# Fitting a minibinder to a Ruminococcus ATPase

The helical site on this Ruminococcus ATPase posed an awkward chemical problem: aliphatic and aromatic side chains lay among charged ones, and covering such a surface means displacing water from both kinds. Every structure and binding effect described here was computed, not measured.

Target sequence, possibly a single domain: MDIISEILETDRLAEQKLEEAKEKRSSMLLECELEAAEIREDAKNKVEEYRRKKLEESGAGTQDSQLKESGKAQLKALNDAYDNNHEKWENDIVAAITG

Starting 94-residue binder: GPKKKDFTPEQKKIYEAGLEWLEEIKEIIELMEEYFDAPPGGERRKARRKVVKALEALKEAGENFANASKNPKSREKLKKIFESIFQLVAKVIN

Modelled complex:
Amino acid sequence: MDIISEILETDRLAEQKLEEAKEKRSSMLLECELEAAEIREDAKNKVEEYRRKKLEESGAGTQDSQLKESGKAQLKALNDAYDNNHEKWENDIVAAITG
Amino acid sequence: GPKKKDFTPEQKKIYEAGLEWLEEIKEIIELMEEYFDAPPGGERRKARRKVVKALEALKEAGENFANASKNPKSREKLKKIFESIFQLVAKVIN
Repeated sequence: MDIISEILETDRLAEQKLEEAKEKRSSMLLECELEAAEIREDAKNKVEEYRRKKLEESGAGTQDSQLKESGKAQLKALNDAYDNNHEKWENDIVAAITG
Repeated sequence: GPKKKDFTPEQKKIYEAGLEWLEEIKEIIELMEEYFDAPPGGERRKARRKVVKALEALKEAGENFANASKNPKSREKLKKIFESIFQLVAKVIN
């Protein structure tokens, strides 16, 4: 049995477990962030639904499209980020591989 | 800068995995559109789970390609690129 190989394997295993813990924490934080955003959006939608109903009682127009606009703005922001950065990201990957 | 034509077979595999990873961001955009279009209730919760699972898959795939290089300097740079892009995507989504 090669003691150097045993030491390297133990070190690799410890590093793997640390990375797995970091991944689990990051995934949990992302899920929490997404859940918190949904709760905030749901509360916002309920306030706007109340306002819409009050406006309908006074004869104002519908606000249903407003509930979808914040999501479309967020989606547009992500699309713009991708389109504006896609070529830069590809170039950064090339540089990192050759570096 | 660095030139793609000089890639070893290993570097080419990492590069192609990286490009495929970036393309997966487009798939998340489509899933988010489904999420925002879904009616409230069960359909929206289901669509939301798809987005979360896709983000988890994106994270795992990115870590895999970023850690594939045998060159420690390349691995560190790829990891920083992956983390920067992934954090941008996650932050835009909230």

Each trial mutated the best design so far, called the reference, and only improvements were carried forward. Residues belong to the binder unless marked as the target's.

## Trial 1: E23Y and A90V

E23Y with A90V left the complex's predicted stability essentially unchanged. On helix 1, Tyr23 only grazed target Tyr82, as Glu23 had. On helix 3, Val90 just reached target Leu30, where Ala90 had no steady contact. Presumably neither buried much surface.

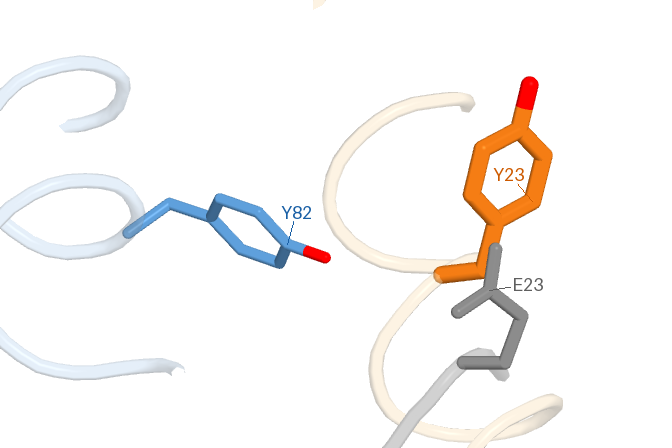
E23Y beside target Tyr82, with the old side chain gray, the new one orange and the target blue. Only one of the repeated predictions is pictured each time, with dashes for its possible hydrogen bonds; the text goes by what most predictions agree on, which may be fewer bonds.

## Trial 2: I29H and V89R

So here's the deal with I29H plus V89R: it was predicted to bind worse. Ile29 and Val89 had both rested against target Leu78, with Ile29 also meeting target Asn79. The variant could not be placed reliably, but polar replacements plausibly suited that leucine poorly.

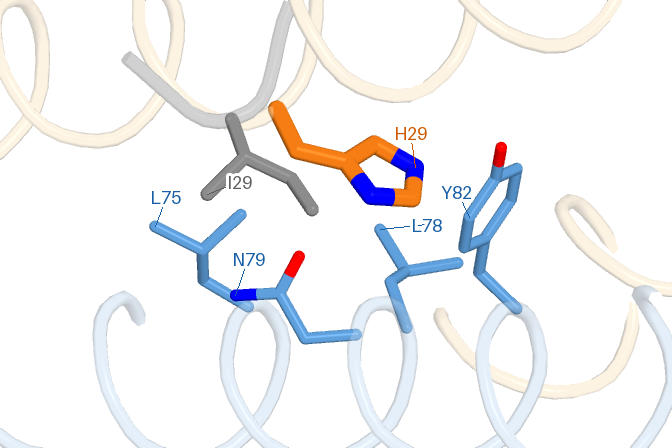
I29H with target Leu75, Leu78, Asn79 and Tyr82.

## Trial 3: F36Y and E56H

Predicted binding by the F36Y/E56H variant resembled the reference's. Tyr36 kept phenylalanine's contact with target Gly71, added target Leu75 and hydrogen-bonded to target Gln74. His56 removed a negative charge near target Glu31. These attractive-looking changes brought no clear benefit.

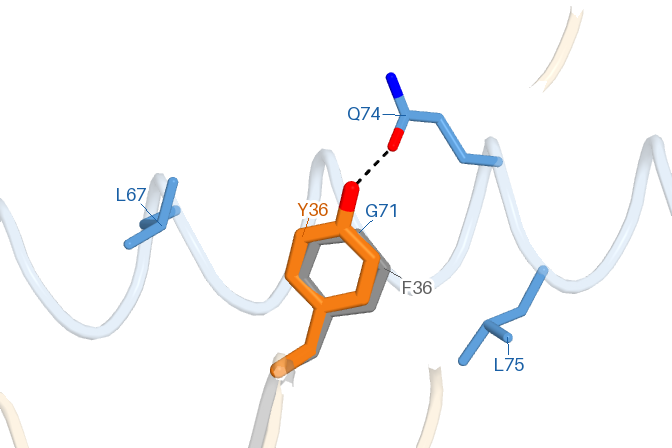
F36Y with target Gly71, Gln74 and Leu75.

## Trial 4: R44L, E56R and I85W

R44L, E56R and I85W greatly destabilized the modelled complex, leaving its geometry uncertain. Arg44 and Glu56 had faced like charges, target Lys68 and Glu31. Any relief there may have been outweighed by crowding, since tryptophan replaced an isoleucine already against target Trp89.

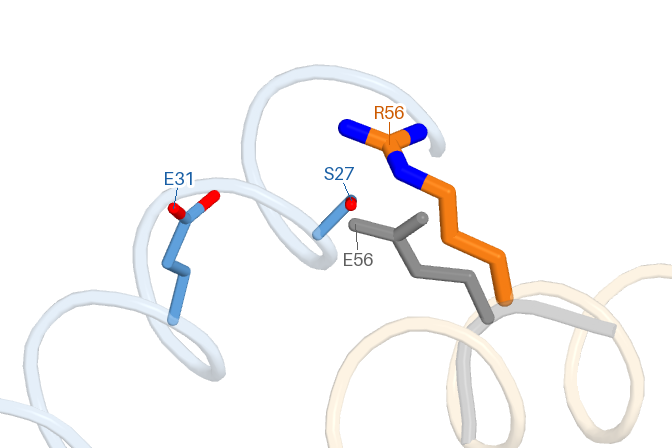
E56R, overlaid on the reference pose, near target Ser27 and Glu31.

## Trial 5: L22F and L88W

The L22F/L88W variant was predicted to bind far worse. Both leucines had contacted target Trp89, and Leu22 also target His86. Larger rings may not have fitted, though no trustworthy arrangement emerged to confirm that.

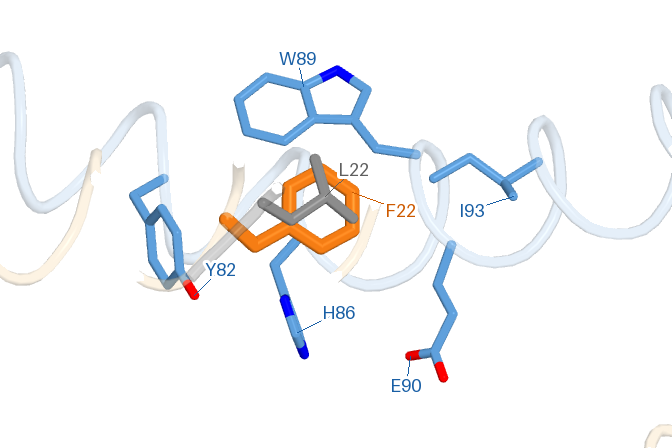
L22F with target Tyr82, His86, Trp89, Glu90 and Ile93.

## Trial 6: Q11I, L19Y and I81R

Predicted binding with Q11I, L19Y and I81R trailed the reference's badly, and the new contacts were unresolved. Isoleucine could not reproduce Gln11's hydrogen bond to the backbone of target Ile97. Leu19 had touched target Glu90, and Ile81 target Asp92 and Ile93, so disrupted packing may also have contributed.

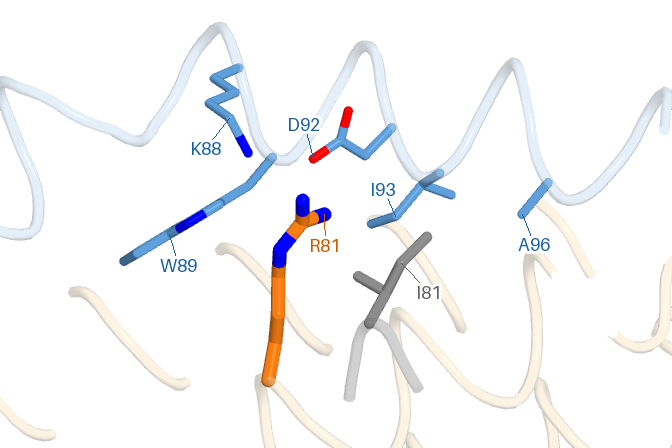
I81R, overlaid on the reference pose, near target Trp89, Asp92 and Ile93.

## Trial 7: E33D, L55P and I81E

E33D, L55P and I81E strongly destabilized the predicted complex. Without a dependable structure, all three remained suspects. Asp33 shortened a side chain lying against target Leu75, Pro55 could have disrupted helix 2 where leucine had no steady target contact, and Glu81 put an acid near target Asp92.

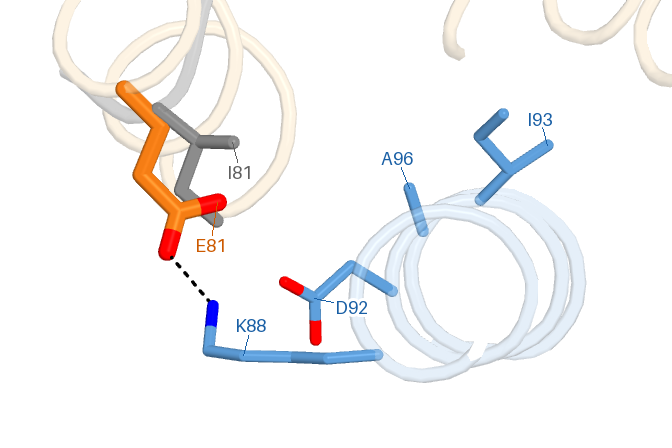
I81E with target Lys88, Asp92, Ile93 and Ala96.

## Trial 8: E24S and F65T

Here's the deal with E24S plus F65T: it was predicted to bind better, and became the reference. Neither position steadily touched the target, before or after. Elsewhere, Leu22's backbone gained a hydrogen bond to target Tyr82, Lys26 gained one to target Asn79, and Pro40 met target Asp64. The effect seemed indirect, perhaps a resettling of the helices.

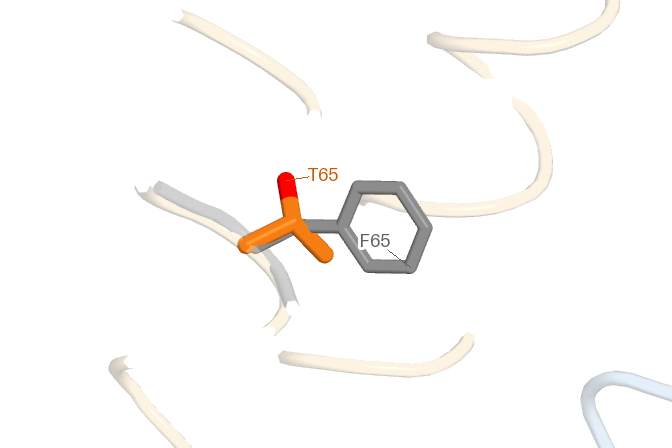
F65T, with no target residue close enough to draw.

## Trial 9: A17G, L19K and I29M

Predicted binding with A17G, L19K and I29M surpassed the reference's, so all three were carried forward. Met29 kept isoleucine's contacts with target Leu75, Leu78 and Asn79 and added target Tyr82. Its longer, flexible chain plausibly fitted better, although it was never tested alone. Position 17 stayed off the interface, Lys19 only brushed target Glu90 where leucine had packed, and Lys26 lost its hydrogen bond.

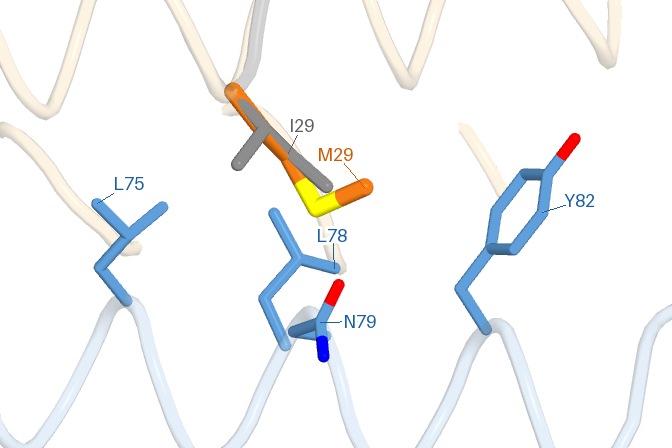
I29M with target Leu75, Leu78, Asn79 and Tyr82.

## Trial 10: E43K and I85Q

E43K with I85Q greatly destabilized the modelled complex. Lys43 removed a like charge near target Glu49 but found no partner. Gln85 still lay against target Trp89, though an amide probably suited that ring less than isoleucine had. The binder shifted, and Asp37 lost its salt bridge to target Lys72.

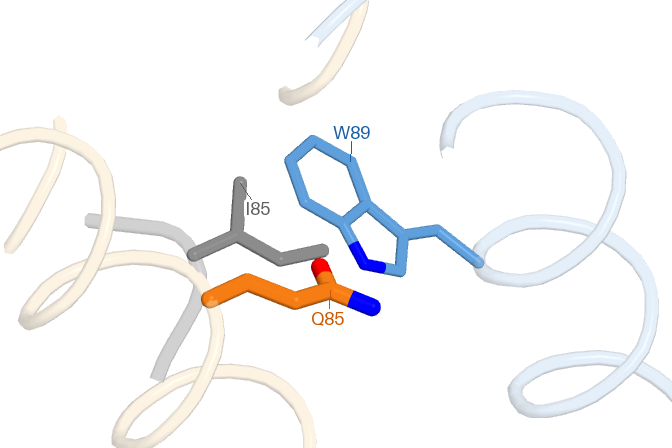
I85Q beside target Trp89.

## Trial 11: F7E, I25L and D37S

The F7E/I25L/D37S variant was predicted to bind worse. Phe7, in the N-terminal loop, had covered target Val94, Ile97 and Thr98, whereas Glu7 held none of them. Ser37 gave up the bridge to target Lys72, and either loss could have mattered. Leu25 preserved the contact with target Tyr82.

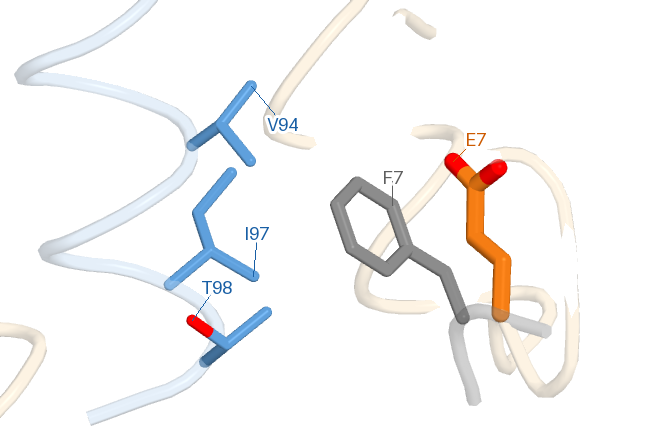
F7E with target Val94, Ile97 and Thr98.

## Trial 12: E23R and V92P

Predicted binding with E23R and V92P resembled the reference's. Position 23 still only skimmed target Tyr82, and Pro92 kept valine's contacts with target Gln74 and Leu78. Proline was perhaps tolerated because helix 3 ended close by.

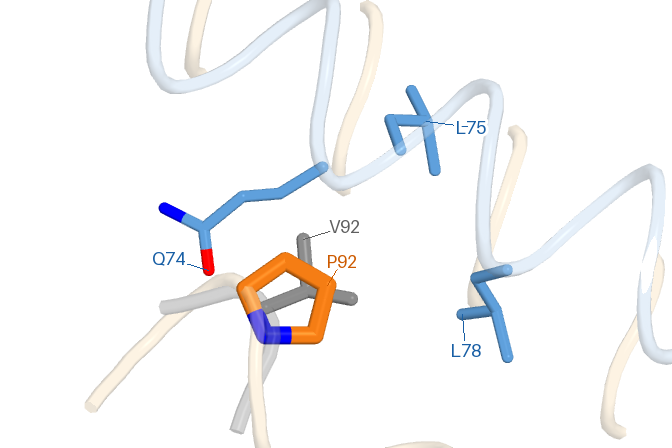
V92P with target Gln74, Leu75 and Leu78.

## Trial 13: P40E and L88W

P40E with L88W destabilized the predicted complex. Loop residue Pro40 had nestled against target Arg52 and Asp64. Glu40 formed a salt bridge with that arginine but approached target Glu48 and Asp64, possibly causing repulsion. Trp88 kept target Trp89 and added target Ala81, so extra contacts did not guarantee improvement.

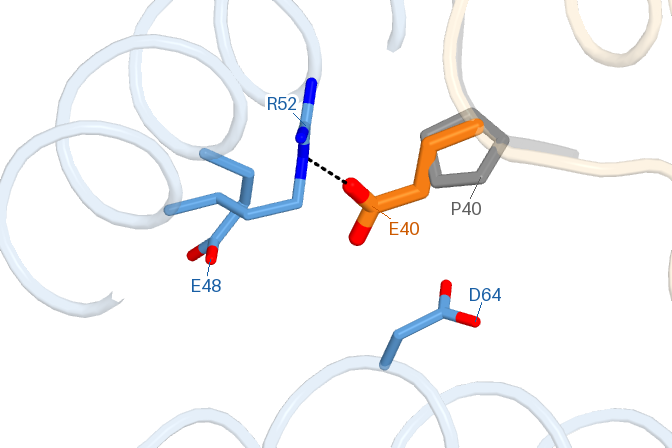
P40E with target Glu48, Arg52 and Asp64.

## Trial 14: G42L and R45M

Here's the deal with G42L plus R45M: it was predicted to bind about the same. On helix 2, Gly42's backbone had hydrogen-bonded to target Glu48, which Arg45 had grazed. Neither replacement held a contact, suggesting those interactions were worth little.

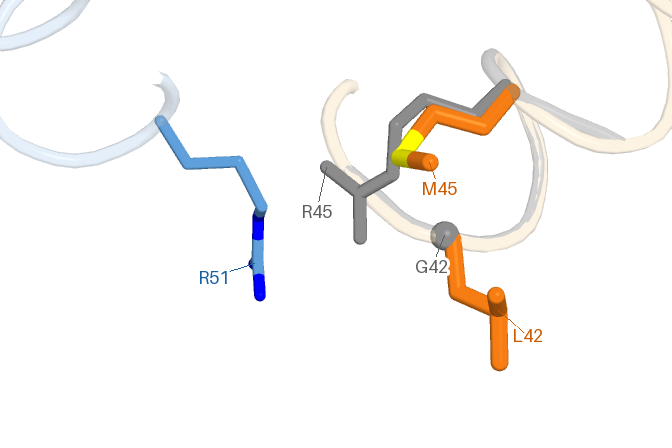
G42L and R45M near target Arg51.

## Trial 15: G41Y and L88A

Predicted binding with G41Y and L88A fell far below the reference's. Loop position 41 merely traded a glancing contact with target Glu48 for one with target Glu49. Ala88 no longer reached target Trp89, the likelier cost, and the Leu22 hydrogen bond and Asp37 bridge also disappeared.

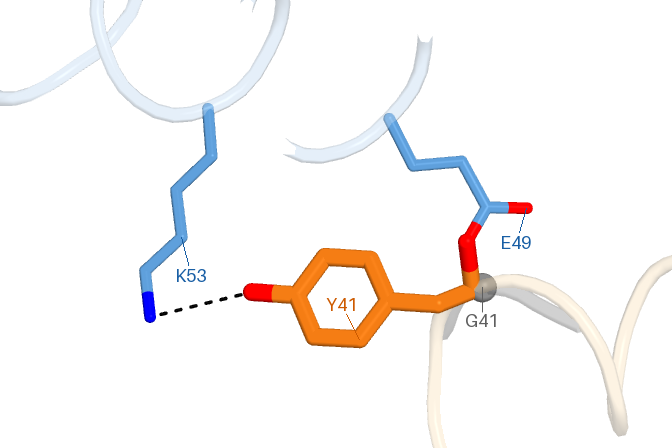
G41Y near target Glu49 and Lys53.

## Trial 16: E33M and D37N

E33M with D37N destabilized the modelled complex. Met33 touched target Leu75 as glutamate had, but neutral Asn37 lost the salt bridge to target Lys72. As with D37S, this hinted that the charge mattered without isolating it.

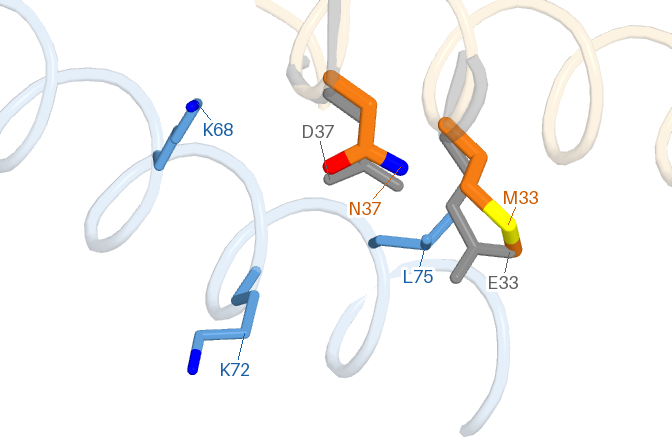
E33M and D37N with target Lys68, Lys72 and Leu75.

## Trial 17: I14Q, F36Y and F82I

The I14Q/F36Y/F82I variant was predicted to bind far worse. Gln14 put a polar group where isoleucine had met target Ile97, and Ile82 lost phenylalanine's contact with target Ile93. Tyr36 again hydrogen-bonded to target Gln74, but lost target Leu75. Its earlier tolerance cast more suspicion on the other two.

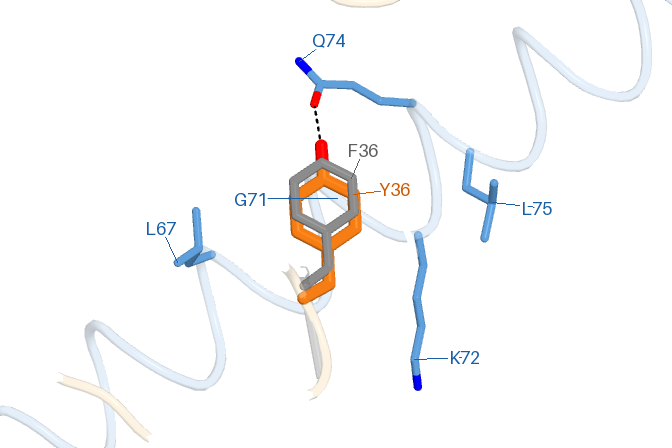
F36Y with target Gly71, Lys72, Gln74 and Leu75.

## Trial 18: K19D, E23W and I85F

Predicted binding with K19D, E23W and I85F trailed the reference's by a wide margin. Positions 19 and 23 lost faint contacts with target Glu90 and Tyr82. Phe85 stayed on target Trp89, but the binder moved, perhaps to accommodate the ring, and Phe7 lost target Ile97 and Thr98.

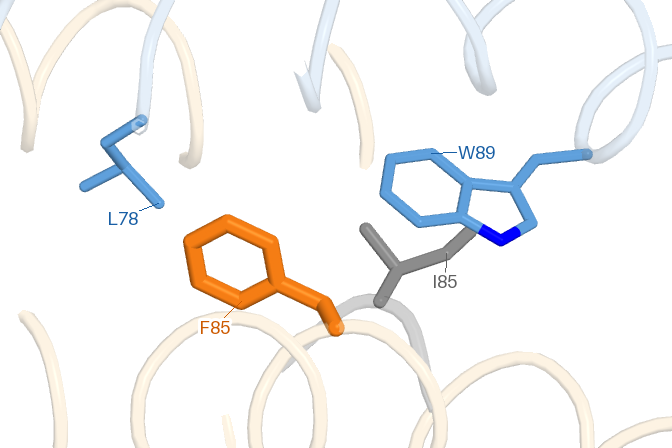
I85F with target Leu78 and Trp89.

## Trial 19: L22Y, I81F and L88V

L22Y, I81F and L88V severely destabilized the predicted complex, with no reliable placement. Leu22 and Leu88 had shared target Trp89, while Leu22 and Ile81 had shared target Ile93. Enlarging two side chains and shortening the third probably spoiled that fit.

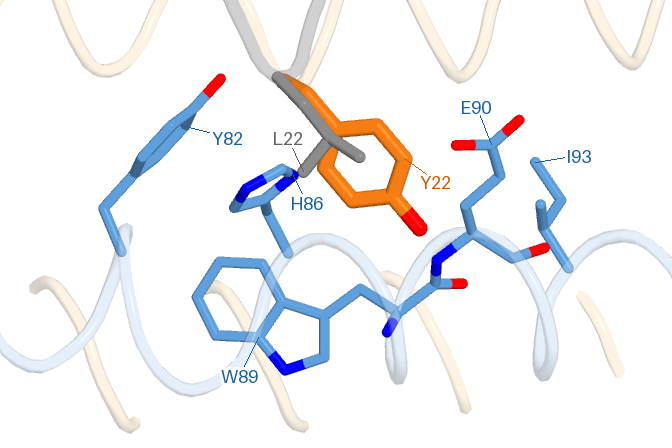
L22Y with target Tyr82, Trp89, Glu90 and Ile93.

## What the predictions favored

The best design came from trial 9 and carried A17G, L19K, E24S, I29M and F65T. It was predicted to bind far better than the start.

Final sequence: GPKKKDFTPEQKKIYEGGKEWLESIKEIMELMEEYFDAPPGGERRKARRKVVKALEALKEAGENTANASKNPKSREKLKKIFESIFQLVAKVIN

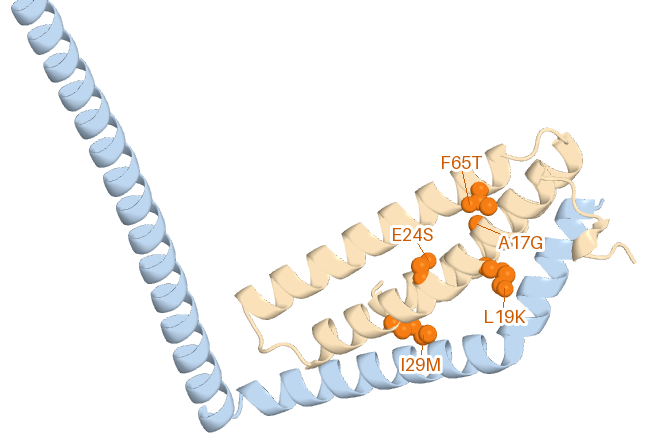
The final complex, with the target pale blue, the binder pale orange and the mutated side chains as orange spheres.

Mutations always came in groups, so individual preferences remained inferences. The predictions favored medium-sized aliphatic side chains at binder positions 22, 81, 85 and 88, around target Trp89 and Ile93, with Phe82 alongside. Hydrophobic Phe7 and Ile14 covered target Ile97, while flexible Met29 and Val89 covered target Leu78. At the edge, an acid at position 37 appeared useful opposite target Lys72. Away from the interface, small, polar Ser24 and Thr65 were favored as a pair.

Positions 23, 42, 45 and 92 tolerated some change. The predictions argued against adding bulk or polarity around target Trp89 and Ile93, trimming the side chains that reached them, or replacing the main hydrophobic contacts with charges.